Student: The target is a ferritin family protein from Betaproteobacteria.

Target sequence: MSEGSTQDQPINSLGVLLAHALAMETDAAERYGELADQMEMHRKADVAGIFRRLAKAEQKHLDELEEMCAEMDLPHIAPWDFKWGGESPEAIAVDRVSYQMSVKGAVLLALHHEKLAYGFYSHVANQTSDGEVRRLARQFADEELQHVAWLEEWRDKCGPDDEKPFDDPDPPLSQE

Starting minibinder: GLSPELERELDELKERFKGISPKMAELVEIFKELREKGKAFGIYRVAVRIYEEGIMSKEEVDEVMRELDKIVWRARRAQ

The two are predicted to dock like this:
Amino acid sequence: MSEGSTQDQPINSLGVLLAHALAMETDAAERYGELADQMEMHRKADVAGIFRRLAKAEQKHLDELEEMCAEMDLPHIAPWDFKWGGESPEAIAVDRVSYQMSVKGAVLLALHHEKLAYGFYSHVANQTSDGEVRRLARQFADEELQHVAWLEEWRDKCGPDDEKPFDDPDPPLSQE
Amino acid sequence: GLSPELERELDELKERFKGISPKMAELVEIFKELREKGKAFGIYRVAVRIYEEGIMSKEEVDEVMRELDKIVWRARRAQ
């Protein structure tokens, strides 16, 4: 069953799949870096380390995607045509909730995005008529599912202190 | 990051768009700022919002995004 409710056209082109994947992996790498920075700012070094490792993993995946695409002429996809489950990646920006962010909030945000990525790739794999698109989409879905499972473990470990919003936004930059 | 080559291409694109529409040139500048901050994906959010708020036409937004995609893709290949 499709995770997206409104997708009306299967992805049957490797180029289209990879263009989506590049955009999604770029977003993921940037998002995890932002989350790590926020956790460090609020002195949550162990959680920051987790997001730092996820950022590195996503960057490595992005590097692999770029190698796959090296000799390809990828199609342009208009910003409104990206097909990832009805919610734009930029709709949930970490910086918009940084003042009220909590450790559990950060984990739930990350989990939400990983589930959207999993749903997108799973839907592509289920709907495509192209064997190579299916194989790669399944591979990508499996990788995202691993991240989902790990983040679910972290969510389940969060206690009451992890639900408390951070007290303070970023310190002011030093003046010169 | 914003390599010297990428910056040159973006500046050239900005100058070309300035002759067509200052708003299109401004969108290129926003991308430069986002890329310098490691938030390049944010350009998709900005683009959608600009279109939805009627600030630029769909055709204008898409034209800028097409050219940005070309520049970014070339920069990725050069790495």
């Amino acid at each position: 069953m499709s995770e997206g409710s409104t997708q009306d056209q299967p992805i049957n082109s490797l180029g289209v799949l990879l263009a989506h994947a590049l955009a999604m992996e770029t977003d993921a790498a940037e998002r995890y870096g932002e989350l790590a920075d926020q956790m460090e700012m609020h002195r949550k070094a162990d959680v920051a380390g987790i997001f730092r490792r996820l950022a590195k993993a996503e960057q490595k995946h992005l590097d692999e995607l770029e190698e796959m695409c090296a000799e390809m002429d990828l199609p342009h996809i208009a910003p409104w045509d990206f097909k990832w489950g009805g919610e734009s990646p930029e709709a949930i920006a970490v910086d918009r909730v940084s003042y009220q962010m909590s450790v559990k909030g950060a984990v739930l945000l990350a989990l939400h995005h990983e589930k959207l990525a999993y749903g997108f790739y799973s839907h592509v794999a289920n709907q495509t008529s192209d064997g190579e698109v299916r194989r790669l989409a399944r591979q990508f879905a499996d990788e995202e599912l691993q991240h989902v499972a790990w983040l679910e473990e972290w969510r389940d470990k969060c206690g009451p202190d992890d639900e408390k919003p951070f007290d303070d936004p970023d310190p002011p930059l030093s003046q010169e | 990051g914003l390599s010297p080559e990428l910056e040159r291409e973006l500046d050239e694109l900005k100058e070309r768009f300035k002759g067509i529409s200052p708003k299109m040139a401004e969108l290129v500048e926003i991308f430069k700022e986002l890329r310098e901050k490691g938030k390049a994906f944010g350009i998709y959010r900005v683009a959608v919002r600009i279109y939805e708020e009627g600030i630029m036409s769909k055709e204008e937004v898409d034209e800028v995004m097409r050219e940005l995609d070309k520049i970014v893709w070339r920069a990725r290949r050069a790495q």

Tutor: Every structure and binding outcome here is a computed prediction, with nothing measured.

Student: Binder D62, in helix 4, hydrogen-bonds to target H76 and rests against target W80. I say D62K impairs recognition. True?

Tutor: True, predicted recognition falls sharply, and no reliable pose emerges. Lysine probably cannot replace aspartate as the histidine's partner.

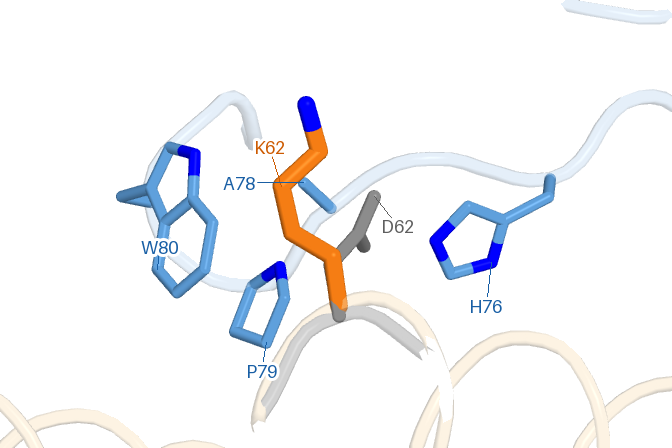
D62K overlaid on the earlier pose near target H76 and W80, with the old side chain gray, the new one orange and target residues blue. Only one of the repeated predictions is pictured each time, with dashes for its possible hydrogen bonds; some don't hold up in repeat predictions, and the text doesn't count them.

Student: Binder W73, in helix 4, lies against target C69 and L74 and hydrogen-bonds to target M72's backbone. How would W73E fare?

Tutor: Likely worse than the incumbent, with an uncertain pose. A charged carboxylate presumably suits this largely nonpolar patch poorly.

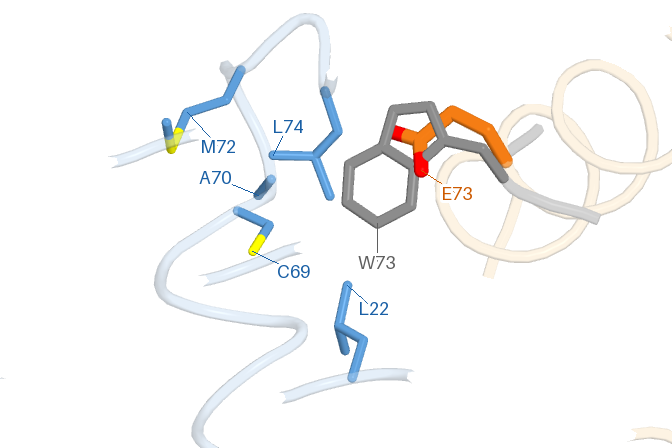
W73E overlaid on the earlier pose near target C69, M72 and L74.

Student: Binder Y51, in helix 3, touches target W80, and binder D69, in helix 4, hydrogen-bonds to target H76. Should I expect Y51L with D69L to change binding?

Tutor: Yes, the prediction is much worse, without a dependable pose. Leucine cannot make that hydrogen bond, but this variant alone cannot apportion blame.

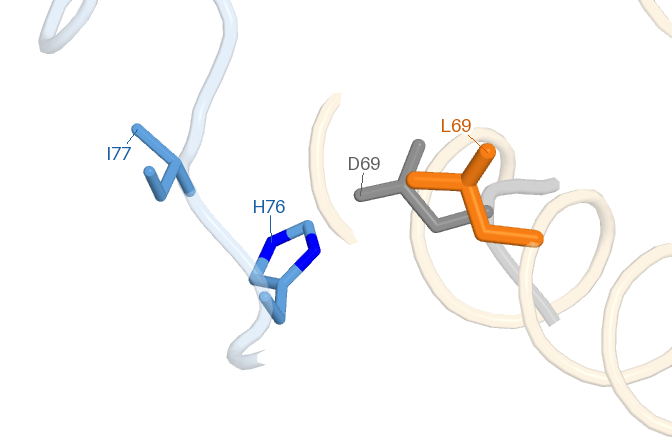
D69L beside target H76 and I77.

Student: Binder R66, in helix 4, leans on target H76. R66F: keep or toss?

Tutor: Toss; predicted binding worsens. Phenylalanine still touches that histidine, so the contacts don't explain the loss.

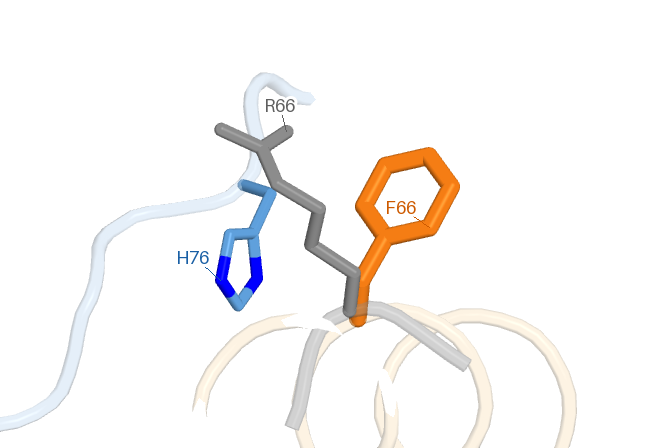
R66F beside target H76.

Student: Binder F41, in helix 3, sits against target A23, D27 and W84, and its backbone hydrogen-bonds to target E30. Would F41Y make a stronger or weaker binder?

Tutor: Neither; it is predicted to be comparable. Tyrosine keeps those contacts, suggesting either ring serves, though binder W73 loses its hydrogen bond. The incumbent stays.

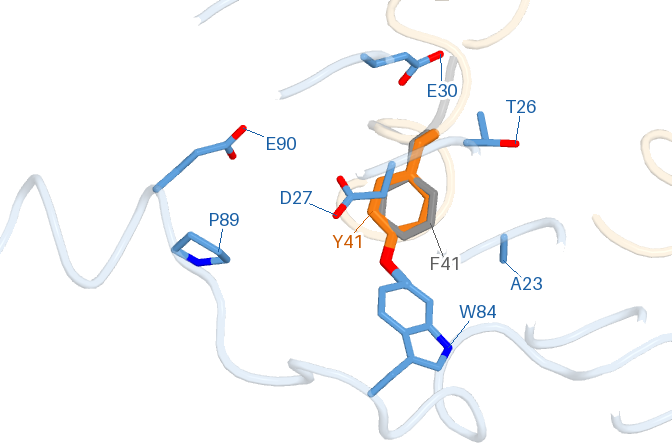
F41Y among target A23, D27, E30 and W84.

Student: Next door, binder A40 also hydrogen-bonds through its backbone to target E30. Could A40R weaken the interaction?

Tutor: Unlikely; it should stay similar. The bond persists, probably because it needs no particular side chain. We still have the starting design.

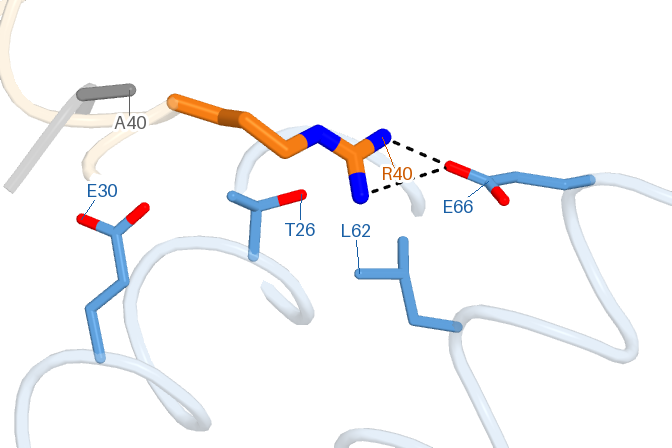
A40R near target T26 and E30.

Student: Binder G42, in helix 3, has no steady contact, while W73 still meets target C69, M72 and L74. G42W with W73H would impair recognition. True?

Tutor: Not true; predicted recognition improves, making this the incumbent. W42 only grazes target D95, and H73 grazes target C69. Binder D62 gains contact with target A78, and binder R77 settles against target A70 but loses its hydrogen bond to target M72. Helix 4 may sit better, though neither mutation can be credited alone.

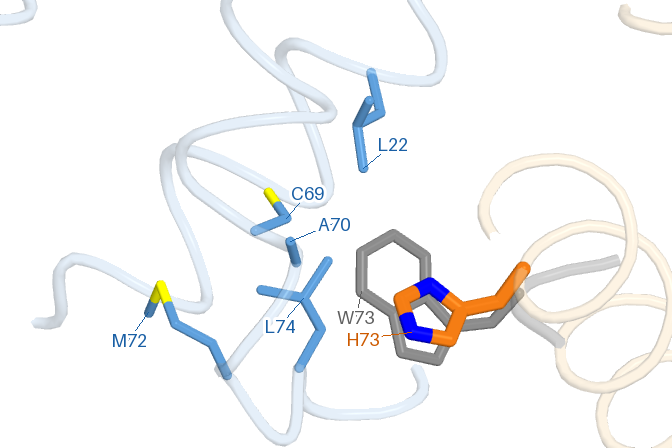
W73H near target C69, M72 and L74.

Student: Binder R76, in helix 4, touches target E66 and forms a salt bridge with it. How would R76I compare with the incumbent?

Tutor: Likely better, so it carries forward. Isoleucine nestles against target L22, E66, C69 and A70, and covering that mostly nonpolar surface plausibly outweighs an exposed salt bridge. Binder H73 also reaches target L74, R77 regains its hydrogen bond, and binder Q79 forms one with target E66.

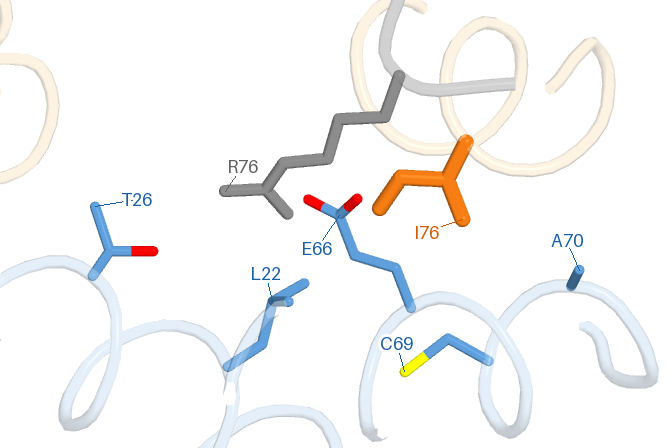
R76I among target L22, E66, C69 and A70.

Student: Binder D62 now touches target H76, A78 and W80, keeping its hydrogen bond. Would D62E leave binding intact?

Tutor: No, predicted binding deteriorates greatly, and the pose is unreliable. The charge is unchanged, so the extra methylene probably misplaces the carboxylate.

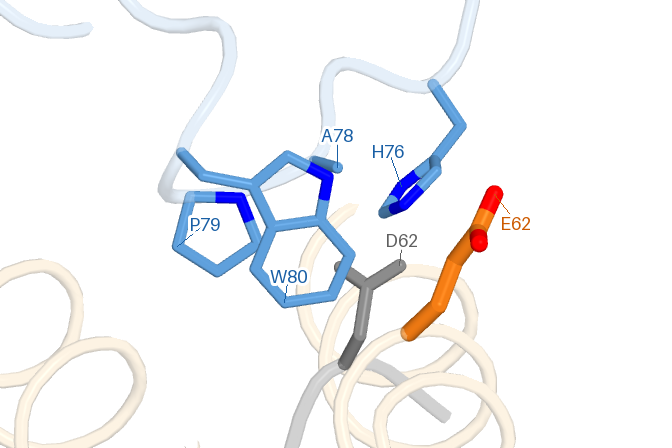
D62E beside target H76, A78 and W80.

Student: Binder Y51 rests on target W80. Y51A: keep or toss?

Tutor: Keep; predicted binding improves, giving a new incumbent. Alanine scarcely reaches the tryptophan, and a salt bridge between binder R45 and target D27 disappears. The contacts don't explain the gain, but the tyrosine ring appears dispensable.

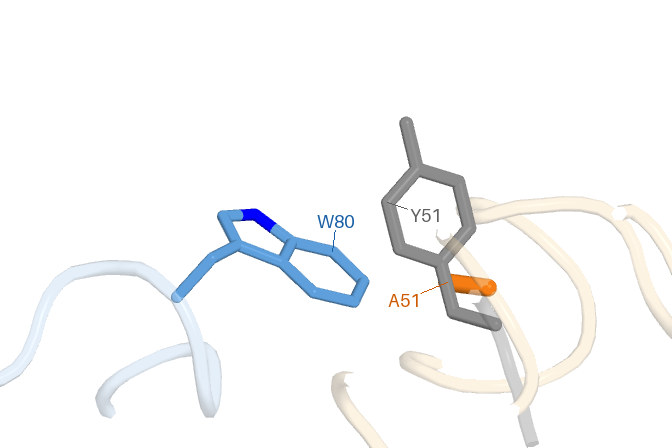
Y51A beside target W80.

Student: Binder R45, in helix 3, just brushes target I92. Is R45Y stronger or weaker?

Tutor: Neither, by prediction, so the incumbent stands. Tyrosine makes the same glancing contact, suggesting a peripheral position. Binder K39 loses its salt bridge to target E34 without evident cost.

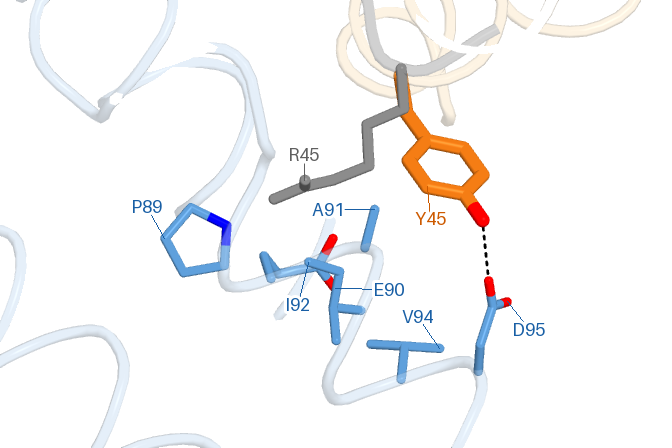
R45Y near target I92 and D95.

Student: Back to binder R66, against target H76. Could R66L weaken the interaction?

Tutor: Unlikely; it should stay similar, and we retain arginine. Leucine keeps the contact, although the K39 salt bridge again goes. Positive charge seems unnecessary here, and phenylalanine's earlier loss may reflect its rigid ring.

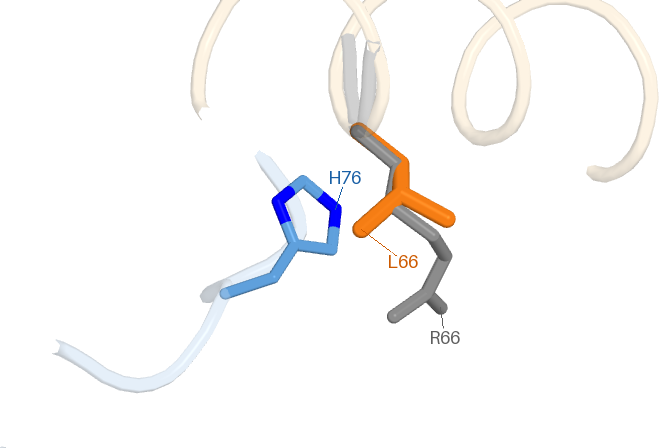
R66L beside target H76.

Student: Binder D69 hydrogen-bonds to target H76. D69L by itself would impair recognition. True?

Tutor: True, and severely in the prediction. Leucine makes no lasting target contact, so the lost polar pairing is the likely cause. This could also account for the earlier result with Y51L.

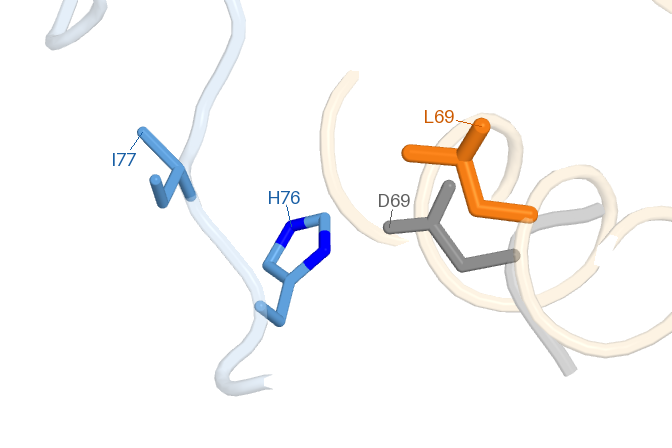
D69L near target H76 and I77.

Student: Binder R66 touches target H76, and binder H73 touches target L74. How would R66E with H73E fare?

Tutor: Likely far worse than the incumbent, with no trustworthy pose. Added negative charge may be unwelcome on this acidic target. Glutamate at 73 was unfavorable before, but each mutation's share is unknown.

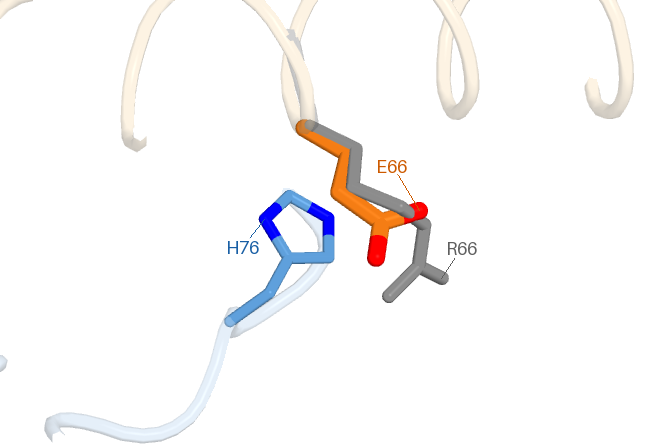
R66E overlaid on the earlier pose beside target H76.

Student: Binder D62 still pairs with target H76 and touches target A78 and W80. Should I expect D62S to change binding?

Tutor: Yes, a large drop is predicted. Serine loses the hydrogen bond and only skims target H76 and W80. With lysine and glutamate also unfavorable, this position seems to need both aspartate's charge and its length.

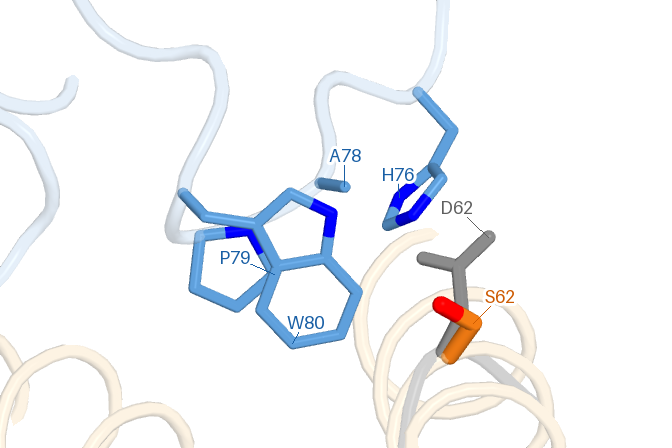
D62S near target H76, A78 and W80.

Student: Binder A47, in helix 3, sits against target P79. A47E: keep or toss?

Tutor: Toss; predicted binding is much worse, and the pose is uncertain. A larger, charged side chain probably cannot fit against the proline ring.

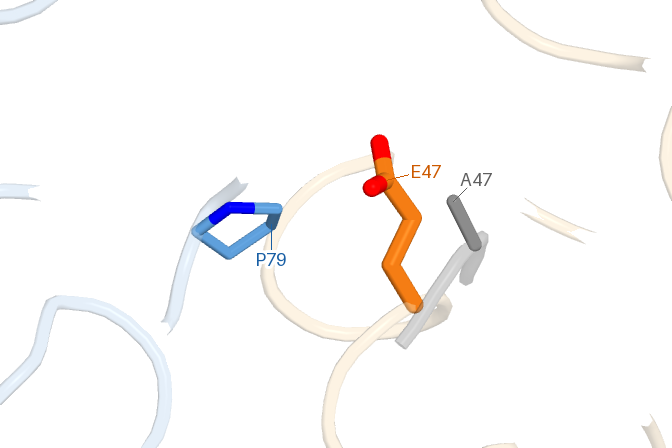
A47E beside target P79.

Student: Which design is best overall?

Tutor: The one carrying G42W, Y51A, W73H and R76I. Its predicted binding is far better than the starting design's, and its interface is confidently modelled.

Final sequence: GLSPELERELDELKERFKGISPKMAELVEIFKELREKGKAFWIYRVAVRIAEEGIMSKEEVDEVMRELDKIVHRAIRAQ

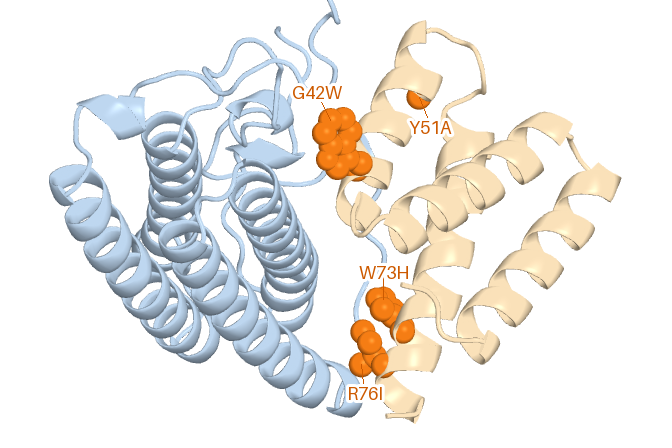
The final complex, with the target pale blue, the binder pale orange and the mutated side chains as orange spheres.

Student: What does this target want from a binder?

Tutor: The predictions favor aspartates at binder 62 and 69, both hydrogen-bonding to target H76. Target P79 and W80 take nonpolar contacts from binder A47, V48, V61 and M65, with alanine preferred to tyrosine at binder 51. Binder 41 accepts phenylalanine or tyrosine against target A23, D27 and W84, while the backbone at 40 and 41 engages target E30.

Isoleucine is favored over arginine at binder 76, facing target L22 and A70, and binder R77 adds a salt bridge to target D73. Histidine at 73 and tryptophan at 42 are supported only as a pair. Binder 40 and 45 tolerate the mutations tried, and 66 takes arginine or leucine. The predictions argue against replacing either aspartate, putting phenylalanine at binder 66, or placing glutamate at binder 47 or 73.